Interviewer: The target is the endoribonuclease YbeY from an unclassified Elusimicrobiota bacterium, possibly just one domain of it: MKKKKITSQKIRVHKFNTSKEVPEELHNKIREIVFRTLKYERHNSGCELAVILTSDDEIQKLNSQYLDREAPTDILCFPYNEKGSIAGDIFISLDRAEEQAEEYGNTFKQEILFLVIHGVLHLLDWRDDTESSRRKMLRRQEEILNDFIT

The starting design is a 92-residue minibinder: MTLRLTLQPDGTLVVEARDESGARFVEALREILDEYERTGDRDAARRALARLFQQSPQERRASLSFMIENNLSADEFQDAMLRAFQGRLVRQ

Computed backbone of the complex, before any changes:
Amino acid sequence: MKKKKITSQKIRVHKFNTSKEVPEELHNKIREIVFRTLKYERHNSGCELAVILTSDDEIQKLNSQYLDREAPTDILCFPYNEKGSIAGDIFISLDRAEEQAEEYGNTFKQEILFLVIHGVLHLLDWRDDTESSRRKMLRRQEEILNDFIT
Amino acid sequence: MTLRLTLQPDGTLVVEARDESGARFVEALREILDEYERTGDRDAARRALARLFQQSPQERRASLSFMIENNLSADEFQDAMLRAFQGRLVRQ
């Protein structure tokens, strides 16, 4: 059976309602960094993740229509974890990623990967609701990204 | 999935429950759509639907999967949901 002990890993990347160009190389790197984040965090169970690259307008509408929230956001995560598996949808605003890349002096691709790591850590129950937890989470994101790009 | 969603050629969205969780969602959805029909208050209906999805993660997953698979924007999906009161919620 194909799924037996192979850690059923289904990582899909979609472009949705955005005109920004997203090369196939970036799709591959997103899948790779999702896997790398799970490995770095010692998650050996299966996963079923979708990373959806979209516009700022679309992500705000999803936030409003599914969570009754009007806050702007660069990332939106919907967890579906069941029976030890990690599952979820991670929506990322390409518009916000572009702006943040310029602000932080990163490439566009690096900023997208940073947000992907953030989403995966959230699905692994990392918190950033205190200053201490926020700093710890950001440091881990930087560690994983730096390990990935070396 | 707790729900099955089908978009008919005339734009009508059919929402079917596949288990008990889905059945509770469909009943709550029917109440929202009945109130919307009575009042015409679209903003109230939108908020009620958002709160229902917030409380219903399995049904939210089904809806998001449907949107992505059918290339529907959030606005298009919401419009289809609010129009569903005319087509009834159908069980197979």

How does it sit?

Designer: Binder helix 2 lies along the target's Q65 to D68, with R47 and R51 forming salt bridges to D68. Helix 3 sets L64 against the target's Y66, F78 and F91, while helix 4 meets its E58, K61, L62 and Q65. All the structures and outcomes here are computed at the interface, not measured.

Interviewer: The first trial is I68L, in binder helix 3. What happens?

Designer: Computed binding holds level. Leucine keeps isoleucine's contact with the target's I52 and trades H14 for F16. Either hydrophobic shape seems acceptable, and the starting design remains the working design.

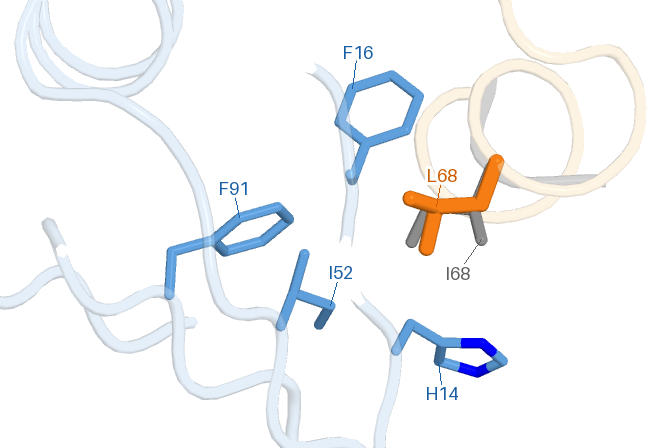
Binder mutation I68L near target H14, F16, I52 and F91, with the old side chain gray, the new one orange and target residues blue. These views use one predicted model apiece and draw its polar contacts as dashes; the text goes by what most predictions agree on, which may be fewer bonds.

Interviewer: And F53I, in helix 2?

Designer: It is a poorer predicted binder, so F53 stays. Both side chains touch the target's Y66, but binder A50 and R51 lose their contacts with D68. The flat ring may seat this helix better than a branched chain does.

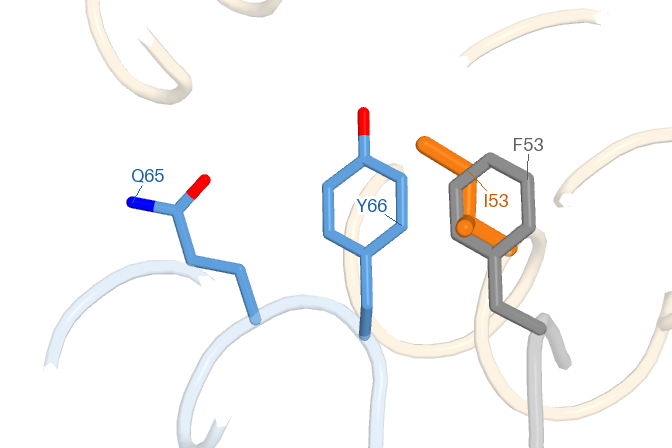
F53I beside target Q65 and Y66.

Interviewer: What about Q58R in helix 3 with Q78S in helix 4?

Designer: The pair comes out behind in the prediction and is dropped. Arginine turns a glancing contact with the target's E82 into a salt bridge, but serine hardly reaches the target's Q65, where glutamine rested. Binder Q54 also loses the target's L67. Lost packing may outweigh the new charge pair.

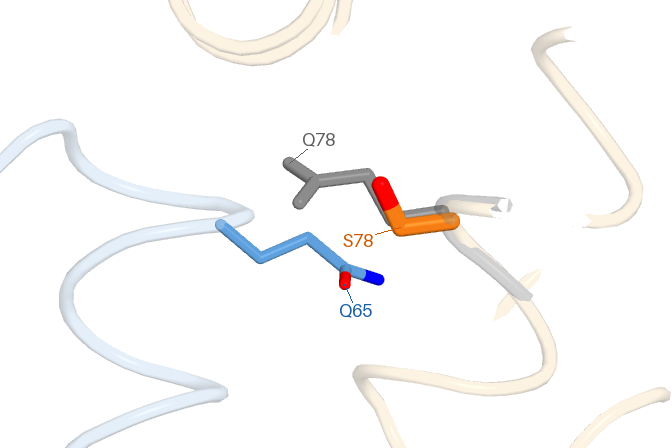
Q78S beside target Q65.

Interviewer: What does Q78F do?

Designer: Computed binding goes up sharply, and this becomes the working design. Phenylalanine lies against the target's Q65 as glutamine did, probably offering a broader, more rigid surface. Helix 2 adjusts too: binder R51 loses its salt bridge to the target's D68, while R46 gains one and hydrogen-bonds to the S64 backbone.

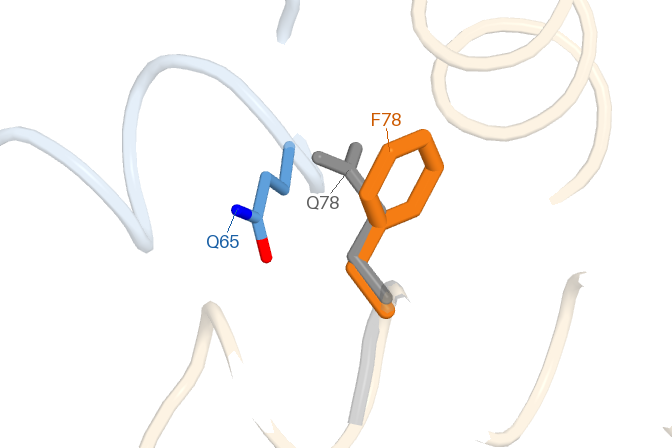
Q78F beside target Q65.

Interviewer: And Q58R without a partner?

Designer: The prediction is essentially unchanged, so Q58 stays. Glutamine only brushes the target's Y80, and arginine finds no lasting contact. That hints that serine caused the earlier decline, although the background now differs.

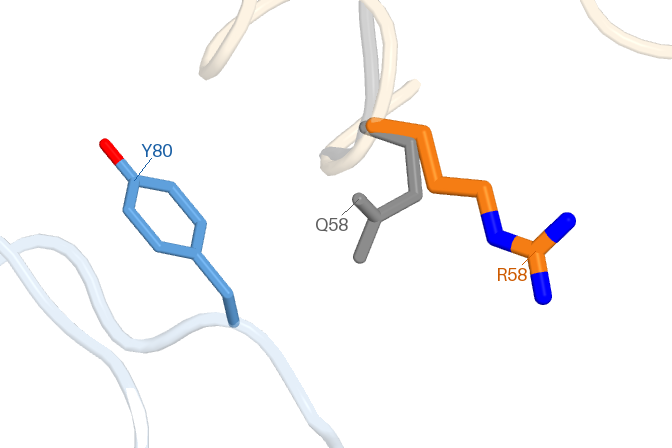
Q58R near target Y80.

Interviewer: Next come F53M in helix 2 and R60K in helix 3.

Designer: They score far below the working design in the prediction. Binder F53 and R60 both lean on the target's Y66, with R60 also reaching its F78. The variant cannot be placed reliably, so I can't describe new contacts or separate the mutations.

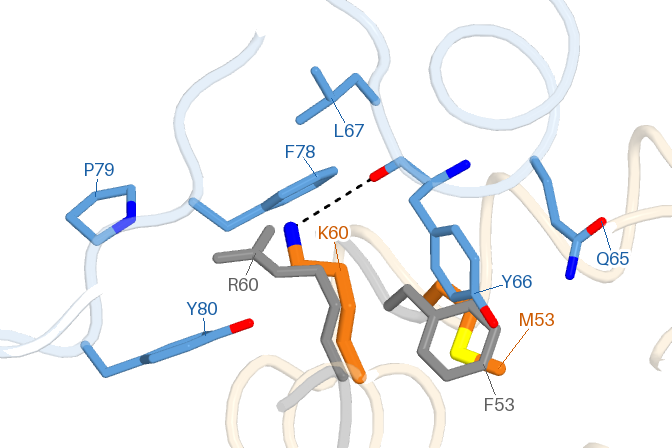
R60K and F53M near target Q65, Y66, L67, F78, P79 and Y80.

Interviewer: How about Q54Y in helix 2 with R61L in helix 3?

Designer: That is a much poorer predicted binder, with an uncertain placement. In the working design, Q54 touches the target's L67, and R61 lies against its Y80 while pairing with E48. Leucine cannot make that salt bridge and tyrosine adds bulk, but either mutation could be responsible.

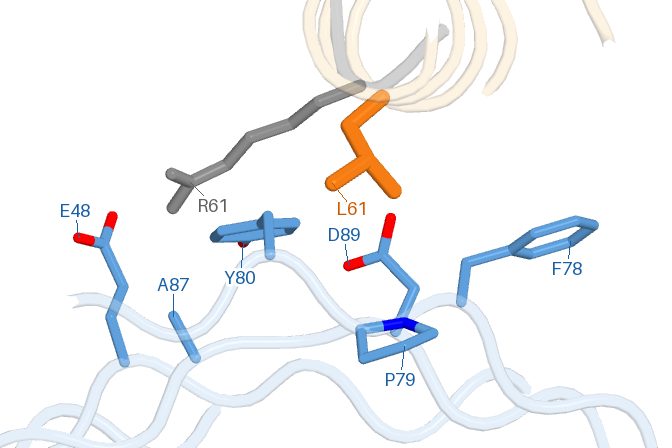
R61L near target E48, F78, Y80 and D89.

Interviewer: What follows from A50H and F53S, both in helix 2?

Designer: Computed binding goes down steeply. Alanine touched the target's Y66 and D68; histidine spreads across S64 to D68, adding hydrogen bonds. Serine still meets Y66, without a ring. Meanwhile binder R46 loses its bonds to S64 and D68. The new polar contacts may simply displace more useful ones.

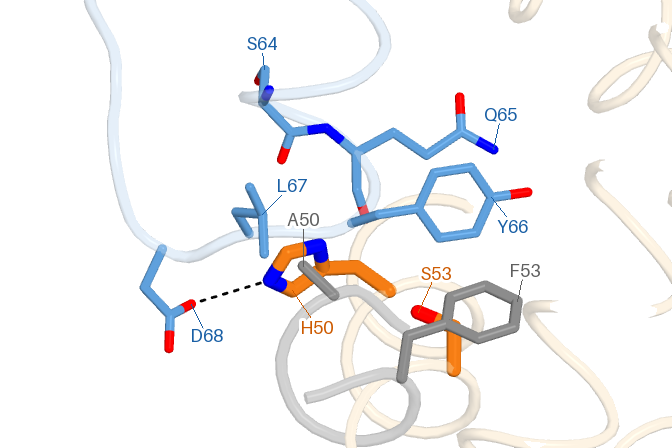
A50H and F53S along target S64 to D68.

Interviewer: And R61K, in helix 3?

Designer: It comes out about even in the prediction, and arginine is kept. Lysine still rests against the target's Y80 but lacks the salt bridge to E48. That bridge therefore looks dispensable, at least with a long, positive side chain in place.

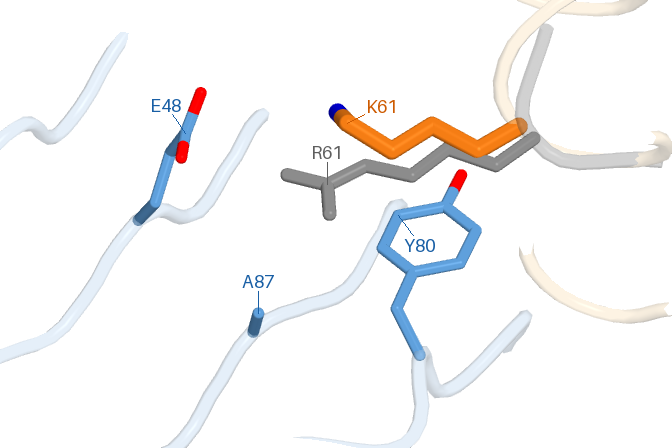
R61K near target E48, Y80 and A87.

Interviewer: What about A74K and D75E, in helix 4?

Designer: They fall far behind in the prediction, with no dependable binding position. Binder A74 nestles against the target's K61 and L62, its backbone hydrogen-bonded to E58, while D75 bonds to K61 and Q65. Lysine could crowd that spot and repel the target's K61, but its effect isn't isolated.

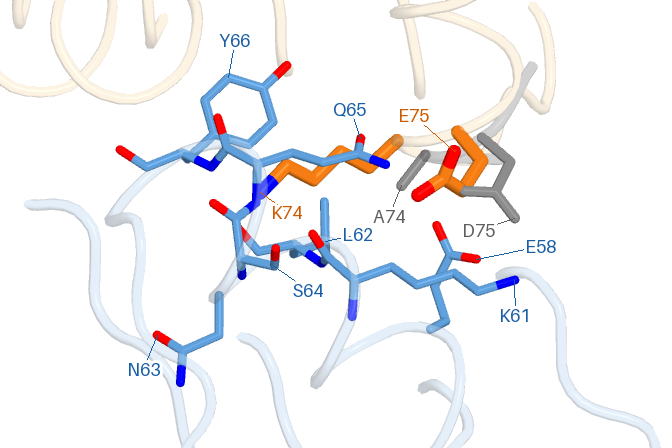
A74K and D75E, laid onto the earlier design's pose, near target E58, K61, L62 and Q65.

Interviewer: Now R60M in helix 3 with D75Y in helix 4?

Designer: This is a better predicted binder, and both mutations join Q78F in the working design. Methionine keeps arginine's contacts with the target's Y66 and F78, and an uncharged chain plausibly suits those rings. Tyrosine lies against the target's K61, giving up aspartate's salt bridge there and its hydrogen bond to Q65. Binder R46 and Q54 also gain hydrogen bonds to the target's backbone. Neither mutation can take the credit alone.

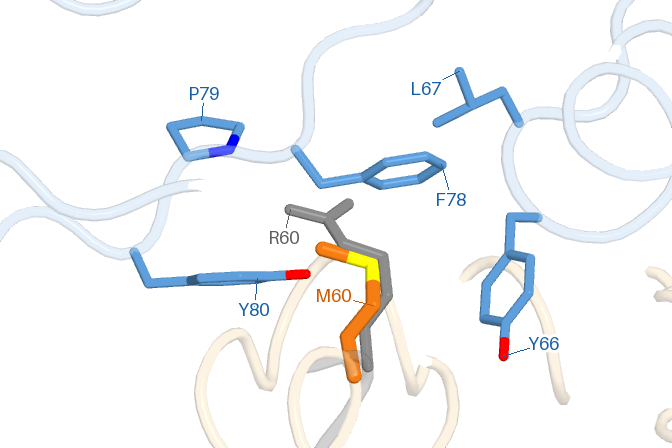
R60M near target Y66, L67, F78 and Y80.

Interviewer: What does L64Q do in helix 3?

Designer: Computed binding goes down, so leucine stays. Glutamine touches the same target rings, Y66, F78 and F91, but binder I68 loses F91. A polar amide probably pays for shedding water in this aromatic patch.

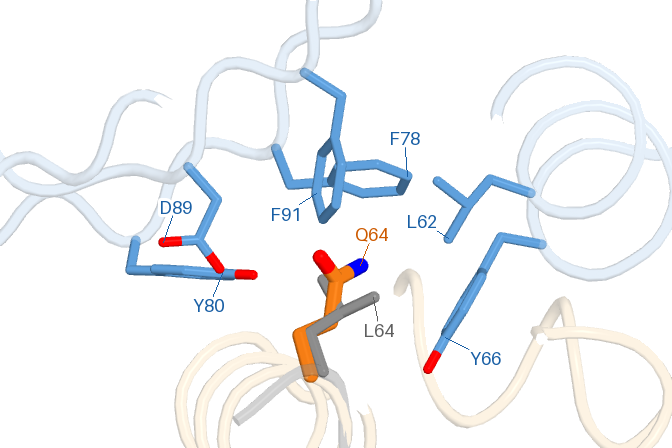
L64Q among target Y66, F78, Y80 and F91.

Interviewer: And M60E in helix 3 with F78I in helix 4?

Designer: The prediction puts them far behind, and the pose is too uncertain to read. Binder M60 was touching the target's Y66 and F78, and the binder's own F78 now covers Q65 and Y66. A negative charge beside those rings or the loss of the binder's ring could each be costly.

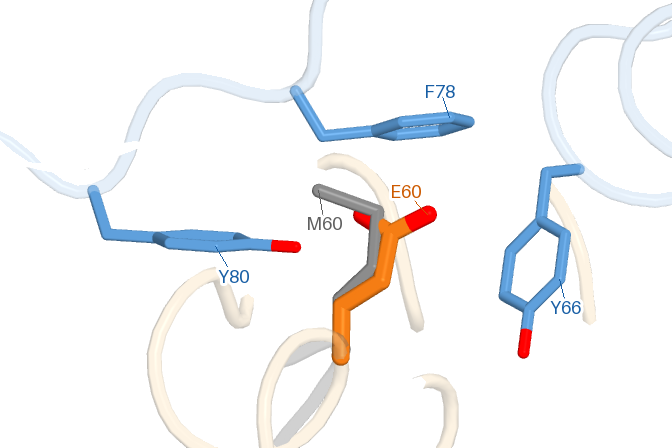
M60E, laid onto the earlier design's pose, near target Y66, F78 and Y80.

Interviewer: How do P57A in helix 3 and A74I in helix 4 fare?

Designer: They make a much poorer predicted binder. Alanine, like proline, only skims the target's P79 and Y80. Isoleucine keeps the contacts of A74 and adds the target's Y66, yet binder R46 loses S64 and Q65. Extra bulk may shift the binder, though removing proline could also matter.

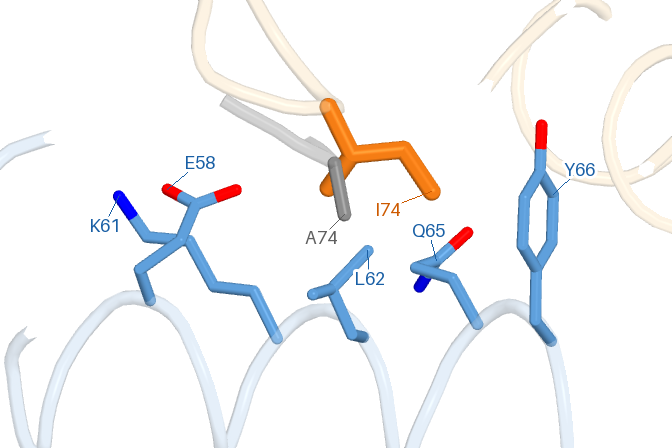
A74I near target E58, K61, L62, Q65 and Y66.

Interviewer: What about P57F by itself?

Designer: Computed binding goes down a long way. Phenylalanine makes fuller contact with the target's Y80 than proline did, while binder R46 loses its hydrogen bond to the Q65 backbone. The contacts hardly explain so large a fall; proline may help shape this end of helix 3.

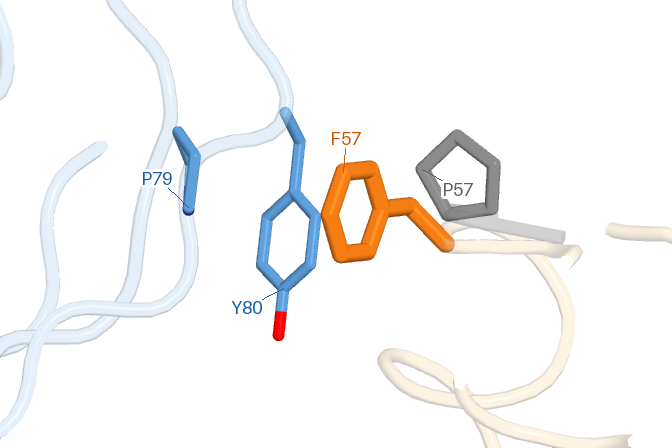
P57F beside target P79 and Y80.

Interviewer: And S73K, in the loop before helix 4, with F78W?

Designer: That variant scores far below the working design in the prediction. Lysine, like serine, only grazes the target around N17 and E58. Tryptophan keeps phenylalanine's contacts with the target's Q65 and Y66, but binder R46 loses S64 and Q65. The larger ring may disturb the fit, though lysine's share is unknown.

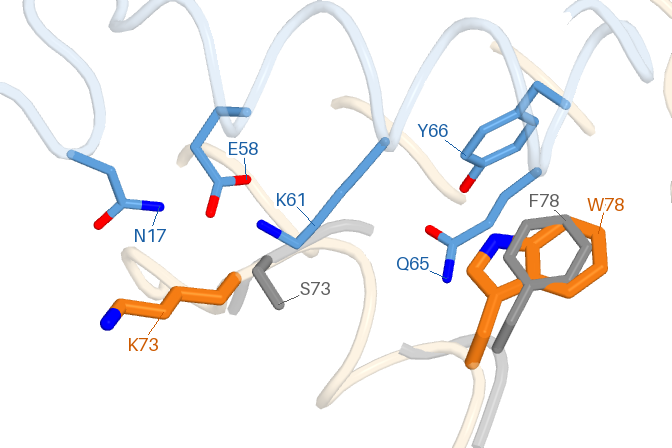
F78W and S73K near target N17, E58, K61, Q65 and Y66.

Interviewer: What happens with L64N, in helix 3?

Designer: It comes out far behind in the prediction. Asparagine hydrogen-bonds to the target's Y66 and Y80 but gives up leucine's contact with its F78. Binder S63 also loses its bond to Y66, and I68 loses F91. As with glutamine, polarity seems a poor substitute for hydrophobic filling.

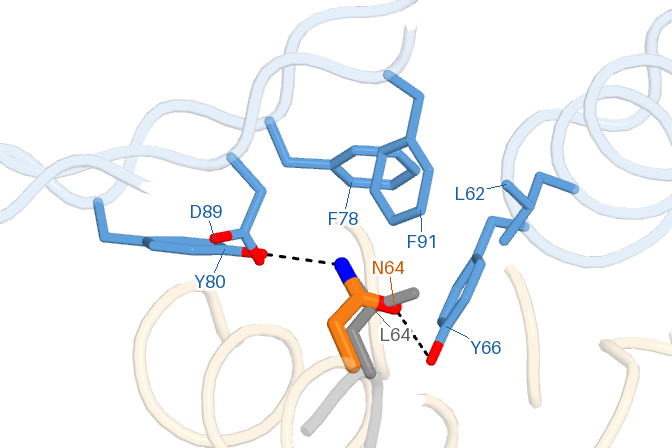
L64N among target Y66, F78, Y80 and F91.

Interviewer: And the binder's F78L, in helix 4?

Designer: It is a far poorer predicted binder. Where phenylalanine covered the target's Q65 and Y66, leucine scarcely touches Q65. Binder R46 gains a hydrogen bond to S64 but loses Q65, and Q54 loses its bond to the Y66 backbone. Being hydrophobic is apparently not enough here; the ring's reach and shape seem to count.

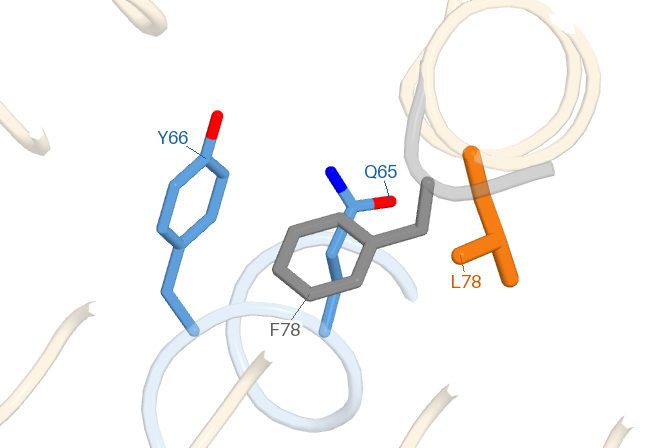
F78L beside target Q65 and Y66.

Interviewer: Which design is best overall?

Designer: The one carrying R60M, D75Y and Q78F. It comes out far ahead of the start in the prediction, with a confidently modelled interface.

Its sequence is: MTLRLTLQPDGTLVVEARDESGARFVEALREILDEYERTGDRDAARRALARLFQQSPQEMRASLSFMIENNLSAYEFFDAMLRAFQGRLVRQ

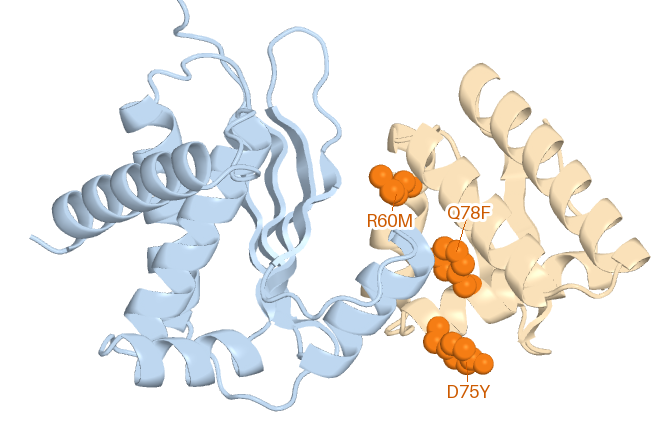
The final complex, with the target pale blue, the binder pale orange and the side chains that differ from the start as orange spheres.

Interviewer: So what does this target want from a binder?

Designer: The predictions favor nonpolar cover around the target's Y66, F78 and F91. That means leucine at binder position 64, isoleucine or leucine at 68, and phenylalanine at 53. At binder position 78 they favor phenylalanine, lying across the target's Q65 and Y66. Methionine at 60 and tyrosine at 75, against the target's K61, are favored as a pair.

Around that core, binder R46 bonds to the target's S64, Q65 and D68, and several poorer variants lose some of those links. Position 61 accepts arginine or lysine beside the target's Y80. Keeping P57 is favored, as is alanine at 50 and 74, though those alanines change only alongside other mutations.

The predictions argue against polar amides at binder position 64, a bulky ring at 57, and replacing the ring at 53 or 78 with a smaller side chain. They also warn against adding hydrogen bonds or salt bridges at the expense of close hydrophobic packing.